The site on this Cellulomonas DUF6318 domain-containing protein posed a problem of mixed chemistry. Its helices and strands presented aromatic rings alongside acidic and other polar groups, so a binder had to cover hydrophobic surface without leaving the neighbouring charges cut off from water and unpartnered.

Target sequence: MDVTVKPERPAALDEPPSVEGAVAVAKYFLALYPYAFATGDLEPWDALGHPKCLYCANVRTEVQDQLAQGLHDVGGEAVVQSASGAEVSPGAFYKVDIDLTQSASRSVNAAGETVEEYPGPHAFHFDIAAVWEEGRWAIREATPTRAPGS

The starting design was a helical minibinder of 92 residues: MEKKLRKILVKLAEKYGGIPQFEYMNIKLFVRLLEGSGIEINEEEMEKVVEFFLEHPEEAIEFLREASELYQKGEKEKAKEVIKKFLEKVKQ

This is the structural model for those sequences.
């Protein structure tokens, strides 16, 4: 997987809210993570992140810090192992649970020198709150946890 | 504080099998909360916090969310109290 290729927008972004749509949007959101770190392109990330989403803001801040230092990531491909969704509030609030595995990555400078290393692969569980507000999807929050022993 | 954090992370990475990127981001957020609050901690205290984050990630994320939400609401003194309580918990 080439993380520098912009993930395709799911059809769900342009459809009425549904459980299936929430799952598709959550998967898309998680695919944007390695893309944002690899390229610095935060436009699709920010278009989807809710203003109150801590995870969204934390990732944006880190990508912006990397850009300011002339850094970008290589690696970090994510593979979804399982995903499920539930409607918590009709047409408005969805819970999506995703298990994924993320490959090793590193942050490199303009000369290609490694500045930071992040080991992998690691298995994570994401608890994602996706909301439908004012006619569009937003990620209200995302909570990753590391699987034991990973 | 950045040099102290790097020393701690190198030391603890061996014990915990490396530190995933999202854990680094959470620890960095904690440091930003300390700096914004004017709260200073020494190297020993920082190491205990990092160990807590690596051993109890759910509790660490809950703390970060609570403190960050209070700052977003403009409730800076309450956020400082939450941070101080967290530090007391970690030191025990």

All structures described here were predicted, and every outcome reflects a computed assessment of the interface rather than a measurement.

In the starting model, the binder's helix 2 made most of the contacts, supported by the loop before it and by helices 1 and 4. Each round applied substitutions to the best binder so far, the incumbent, and they were carried forward only if the variant surpassed it.

Round 1 made L29V in helix 2, where the leucine had rested against target Leu54 and Asn58. Predicted binding was weaker. Valine kept Asn58 but no longer reached Leu54, and binder Arg32 lost its hydrogen bond to Asn58. The shorter side chain probably could not span the gap between the helices.

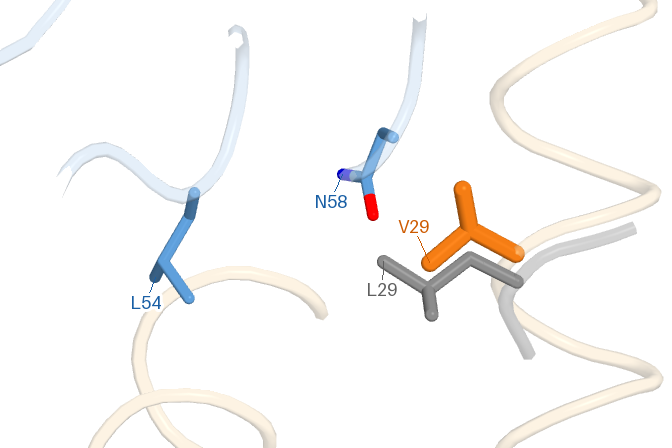
L29V beside target Leu54 and Asn58, with the old side chain gray, the new one orange and target residues blue. Dashes in these pictures mark polar contacts in a single prediction; the text counts only contacts that most of the models share.

Round 2 tried R32L, replacing the helix 2 arginine that hydrogen-bonded to target Asn58. The modelled interface deteriorated sharply. Leucine found no lasting contact, which suggested that this position needed a long side chain with a polar tip to reach the target.

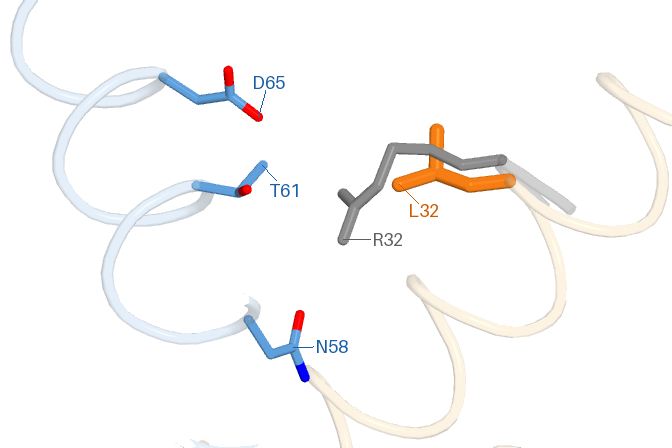
R32L with target Asn58, Thr61 and Asp65.

In round 3, G18N altered a loop glycine that had only grazed target Pro119 and Arg146. Predicted binding was essentially unchanged, and the glycine stayed. Asparagine lay against Pro119 and made a backbone hydrogen bond to Arg146, so there appeared to be room for a side chain, though the added contacts brought no net benefit.

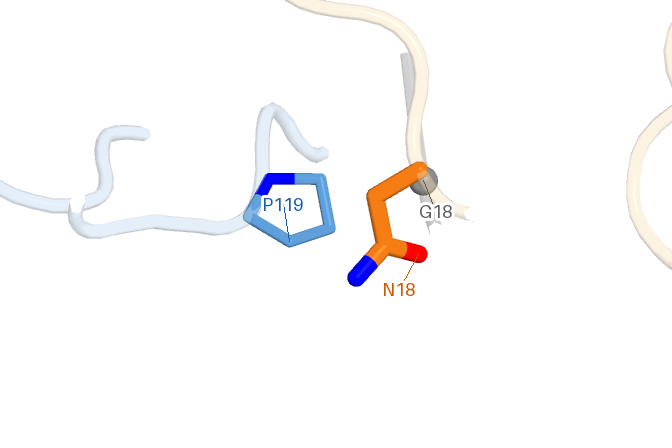
G18N next to target Pro119.

Round 4 combined N26L/K28S in helix 2. Binder Asn26 had brushed target Asn58, while Lys28 had lain along target Glu62 in a salt bridge. The variant underperformed badly in silico. The binder adopted a different pose, with Ser28 against target Leu54 and Leu26 lacking a steady partner. Losing the charge pair was a plausible cause, although the substitutions were not separated.

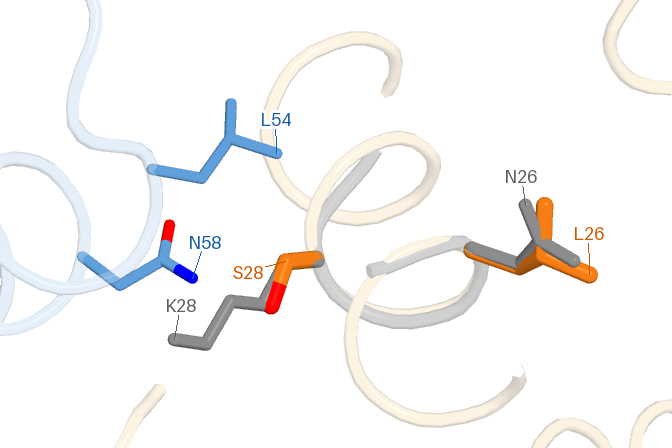
N26L/K28S with target Leu54 and Asn58, the old binder overlaid on the new pose.

Round 5 introduced N26Q/I61V, changing the asparagine near target Asn58 and a helix 4 isoleucine that leaned on target Thr143. The modelled interface deteriorated. Binder Gln26 held no contact, and Val61 only skimmed target Thr143 and Pro144. New contacts appeared elsewhere, but binder Pro20, Gln21 and Leu29 parted from target Arg146, Phe37 and Leu54, respectively. These conservative changes together seemed to unsettle the central packing.

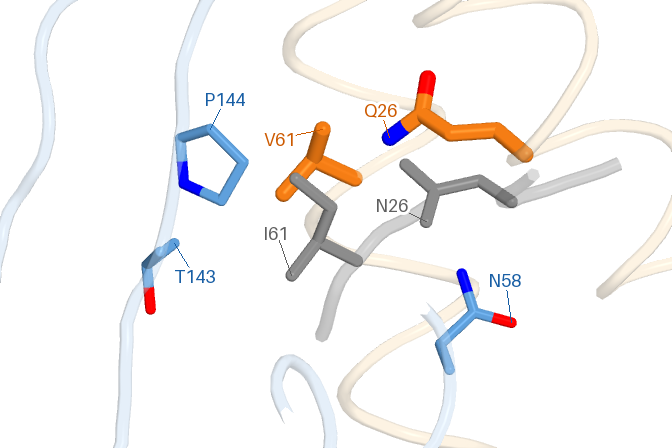
N26Q/I61V with target Asn58, Thr143 and Pro144.

Round 6 tested Q21Y/K28R/R65S. Binder Gln21 had hydrogen-bonded to target Tyr33 and Asp73 amid the rings of Tyr33, Phe37 and Tyr118. Lys28 had paired with target Glu62, and Arg65 in helix 4 with target Glu141 and Thr143. Predicted binding was far weaker. The binder could not be placed reliably, so no new contacts could be read. Crowding by the tyrosine or loss of the helix 4 salt bridge might have been responsible.

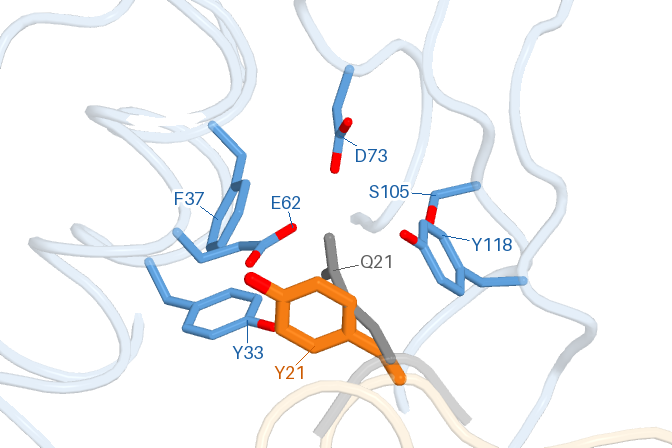
Q21Y overlaid on the earlier pose, with target Tyr33, Phe37, Glu62, Asp73 and Tyr118.

Round 7 made F22I near the start of helix 2, where the phenylalanine had touched target Phe124 and Pro144. The modelled interface improved, and the variant became the incumbent. Isoleucine retained those partners and added target Tyr33 and Phe126. A compact, branched side chain apparently fitted among the target's rings better than another flat ring did.

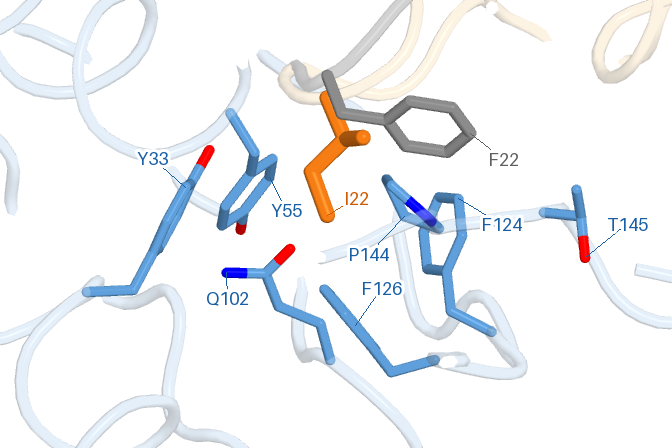
F22I among target Tyr33, Phe124, Phe126 and Pro144.

Round 8 paired Y24Q/P57G. Binder Tyr24 in helix 2 had lain against target Tyr118, whereas Pro57 in helix 4 had no regular partner. The variant outperformed the incumbent in silico, and both substitutions were kept. Gln24 still met Tyr118, Gly57 stayed out of contact, and binder Lys28 lost its packing against target Glu62 while keeping the salt bridge. The contacts did not explain the gain or show which substitution supplied it.

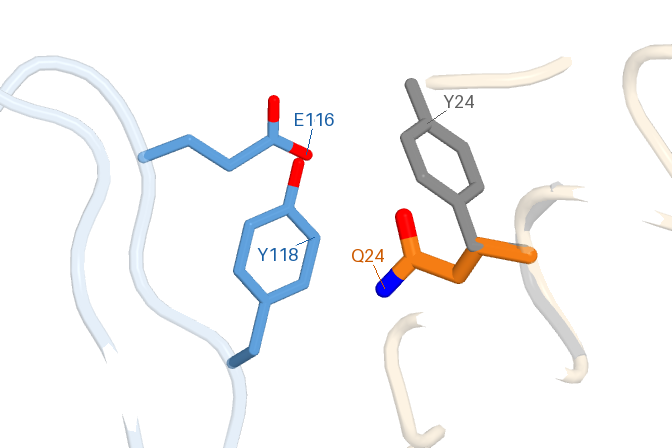
Y24Q with target Glu116 and Tyr118.

In round 9, I22A replaced the isoleucine seated among target Tyr33, Phe124, Phe126 and Pro144. Predicted binding weakened. Alanine reached only Phe124, and nearby binder Gln21 and Met25 lost touch with target Phe37 and Tyr33, respectively. A methyl group probably left the pocket underfilled. Together with the phenylalanine result, this implied that both volume and shape mattered here.

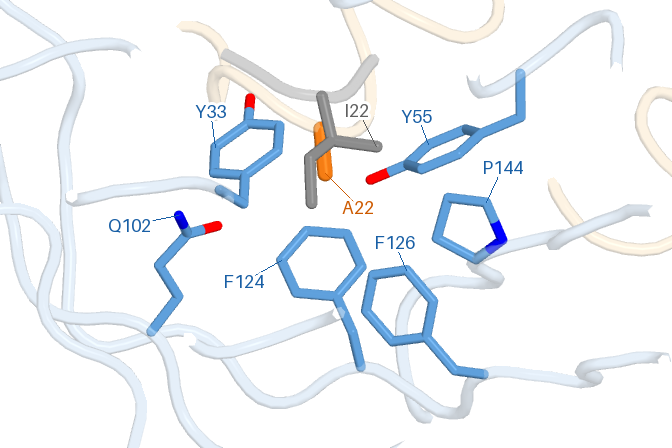
I22A among target Tyr33, Phe124, Phe126 and Pro144.

Round 10 applied I61V alone, to an isoleucine that now contacted target Thr143 and Pro144. The variant performed about as well as the incumbent in silico and was not adopted. Valine settled against target Thr145 instead, with gains and losses elsewhere. This tolerance cast suspicion on N26Q in round 5, although the background had since changed.

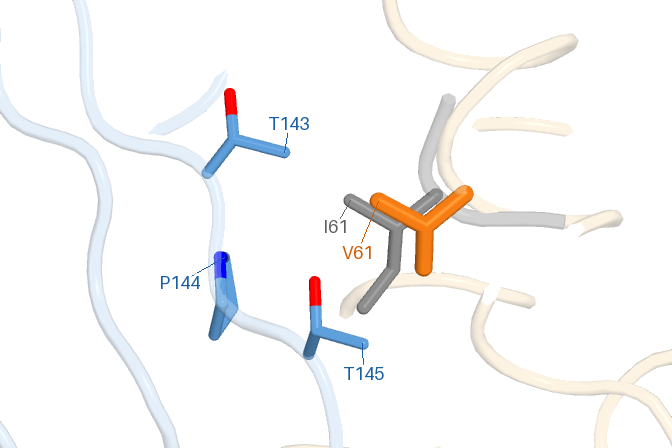
I61V with target Thr143, Pro144 and Thr145, the old binder overlaid on the new pose.

Round 11 brought in K4M/Q21R/K28R. Binder Lys4 in helix 1 had no steady contact, Gln21 sat among the target's rings with hydrogen bonds to Tyr33 and Asp73, and Lys28 paired with target Glu62. Predicted binding was stronger, and all three were carried forward. Arg21 lay against target Phe37 and Tyr118, hydrogen-bonded to Gln66 and formed a salt bridge with Asp73. Binder Arg28 preserved the bridge to Glu62, and Met4 remained unengaged. Arginine plausibly suited position 21 because its flat, charged tip can meet rings and a carboxylate at once, but its contribution was not isolated.

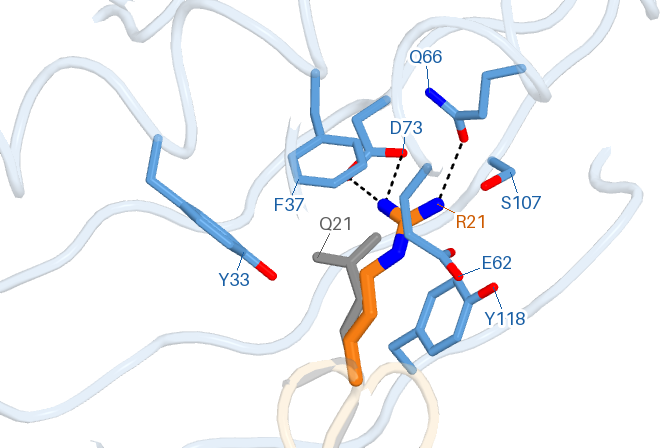
Q21R with target Tyr33, Phe37, Gln66, Asp73 and Tyr118.

Round 12 tried G18N/R28V/L54E. By then the backbone of binder Gly18 hydrogen-bonded to target Arg146, Arg28 paired with target Glu62, and the binder's own Leu54, in helix 3, lightly touched Arg146. The modelled interface deteriorated severely. Val28 met target Asn58 and Glu62 without a charge to offer, Asn18 only grazed target Glu117 and Pro119, and binder Glu54 found no partner. The backbone hydrogen bonds from binder residues 16 to 18 also vanished. As in round 4, removing the positive charge at position 28 was a likely contributor, again confounded by other changes.

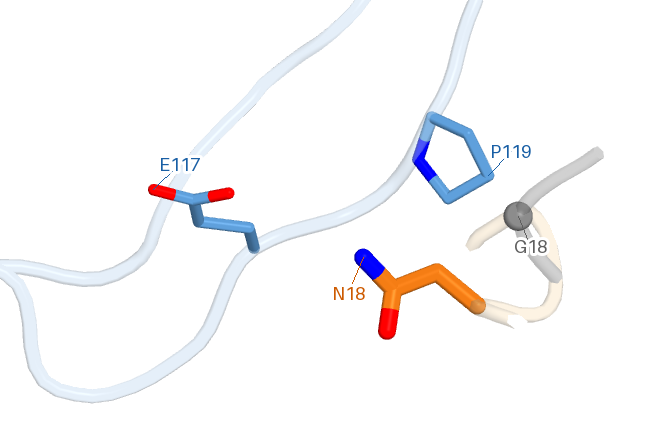
G18N with target Glu117 and Pro119, the old binder overlaid on the new pose.

Round 13 changed both loop glycines through G17D/G18L. Their backbones had hydrogen-bonded to target His122 and Arg146, respectively. The variant underperformed in silico. Leu18 kept its bond and also touched target Pro119, but Asp17 lost hold of the target. Position 17 therefore looked the more sensitive, perhaps because glycine permitted a backbone turn that other residues adopt less readily.

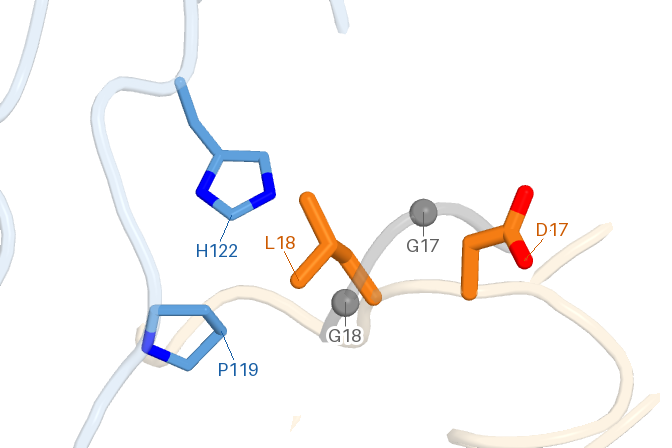
G17D/G18L with target Pro119 and His122.

Round 14 made E23V/S68A. Binder Glu23 in helix 2 had rested on target Phe124 and Arg146, forming a salt bridge with the latter, and Ser68 in helix 4 had touched target Leu54. Predicted binding came out weaker. Ala68 preserved its contact, while Val23 retained only packing against Arg146, and binder residues 16 to 18 lost their backbone hydrogen bonds. The glutamate may have held Arg146 where the loop could engage it, though a cost from S68A could not be excluded.

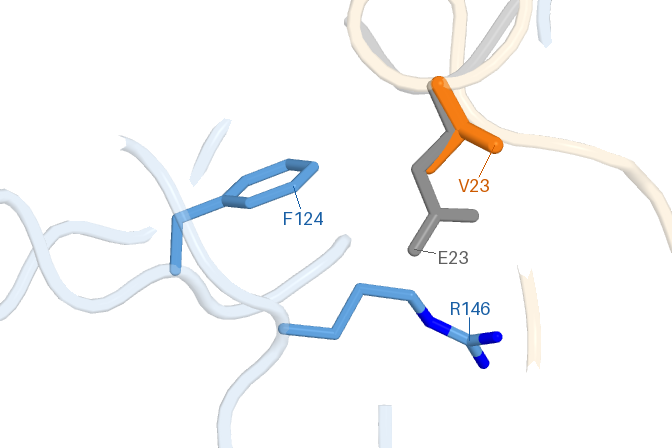
E23V with target Phe124 and Arg146.

In round 15, P20L replaced the loop proline nestled against target His122, Phe124 and Arg146. The variant underperformed in silico by a wide margin. Leucine touched the same residues, yet binder Gly17 lost its bond to His122, and Ile22 withdrew from target Tyr33 and Phe126. Proline's constrained ring probably set the geometry for its neighbours.

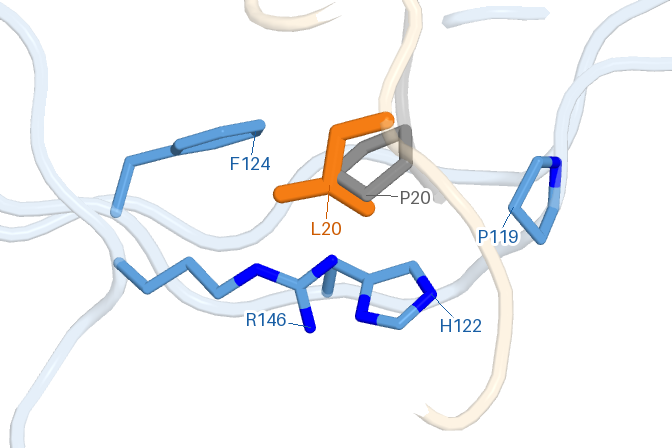
P20L with target Pro119, His122, Phe124 and Arg146.

Round 16 combined G17N/R32L. The backbone of binder Gly17 had bonded to target His122, and Arg32 now formed a salt bridge with target Glu62 besides its hydrogen bond to Asn58. The modelled interface deteriorated. Asn17 and Leu32 made only glancing contact with target Pro119 and Asn58, respectively, and the binder's backbone bonds to target Arg146 were lost. Both substitutions plausibly contributed, in keeping with rounds 2 and 13, although the drop was smaller than R32L alone had caused in the starting design.

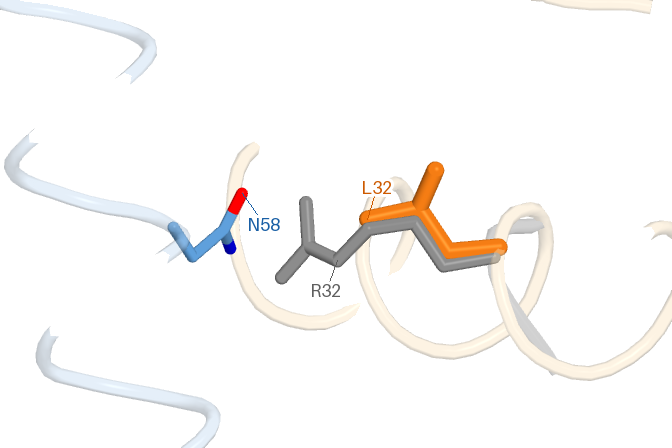
R32L with target Asn58, the old binder overlaid on the new pose.

Round 17 tested P20I at the proline adjoining target His122, Phe124 and Arg146. Predicted binding was much weaker. Isoleucine kept those partners, but binder Tyr16 and Gly17 lost their backbone hydrogen bonds and Ile22 lost target Tyr33. The resemblance to the leucine result reinforced the inference that hydrophobic contact could not stand in for proline's shape.

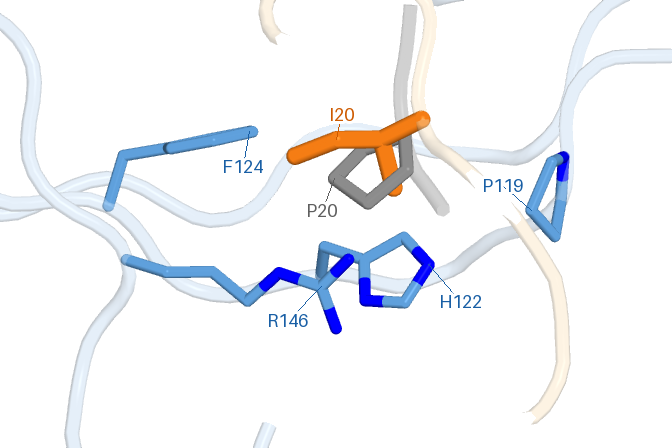
P20I with target Pro119, His122, Phe124 and Arg146.

Round 18 introduced Y16I/P20V/M25K. Binder Tyr16 in helix 1 had bonded through its backbone to target Arg146, and Pro20 had met target His122, Phe124 and Arg146. Met25 in helix 2 had lain against target Tyr33, Phe37 and Glu62, with a backbone hydrogen bond to Asn58. The modelled interface deteriorated greatly. No dependable placement of the binder emerged, leaving the cause uncertain. The earlier proline replacements made P20V a suspect, and burying a lysine's charge in place of methionine may have added to the cost.

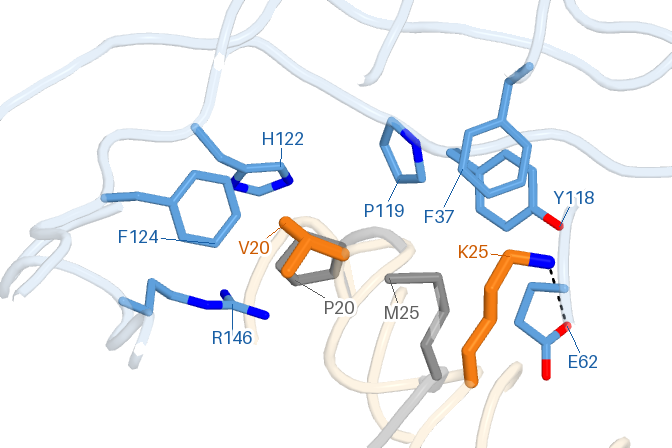
P20V/M25K with target Phe37, Glu62, Tyr118, His122, Phe124 and Arg146.

The best design overall was the incumbent from round 11, which carried K4M/Q21R/F22I/Y24Q/K28R/P57G. Its interface was modelled with confidence, and its predicted binding was far stronger than that of the starting design.

Final sequence: MEKMLRKILVKLAEKYGGIPRIEQMNIRLFVRLLEGSGIEINEEEMEKVVEFFLEHGEEAIEFLREASELYQKGEKEKAKEVIKKFLEKVKQ

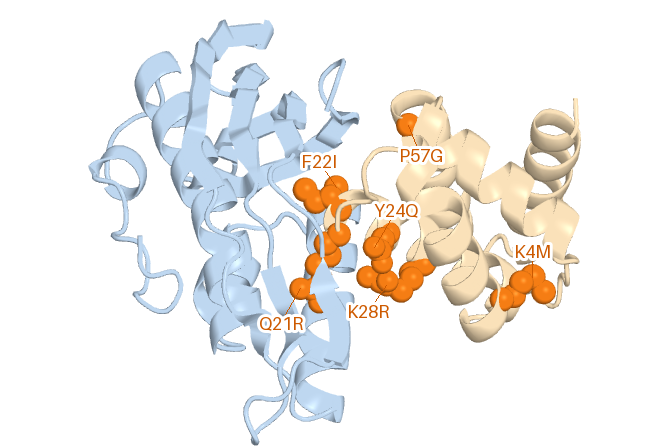
The final complex, with the target pale blue, the binder pale orange and side chains that differ from the start as orange spheres.

Taken together, the predictions favored a binder with a closely fitted hydrophobic centre on helix 2. This meant isoleucine at position 22 among target Tyr33, Phe124, Phe126 and Pro144, and leucine at 29 reaching target Leu54. Methionine at 25 covered target Tyr33 and Phe37, though it was never varied alone.

Around that centre, they favored complementary charges: arginine at binder position 21 for target Asp73, long basic side chains at 28 and 32 for target Glu62 and Asn58, and glutamate at 23 for target Arg146. Most of this evidence came from combined substitutions. Binder Arg6 and Arg65 also paired with target Glu116 and Glu141, but their individual value went untested.

In the binder's loop, the models preferred proline at 20 and glycine at 17, with the backbone hydrogen-bonded to target His122 and Arg146, while positions 18 and 61 each tolerated a modest change. The changes to avoid, by these predictions, were replacing that proline or glycine, shrinking the side chains at 22 or 29, and stripping the charges that faced target Glu62 and Arg146.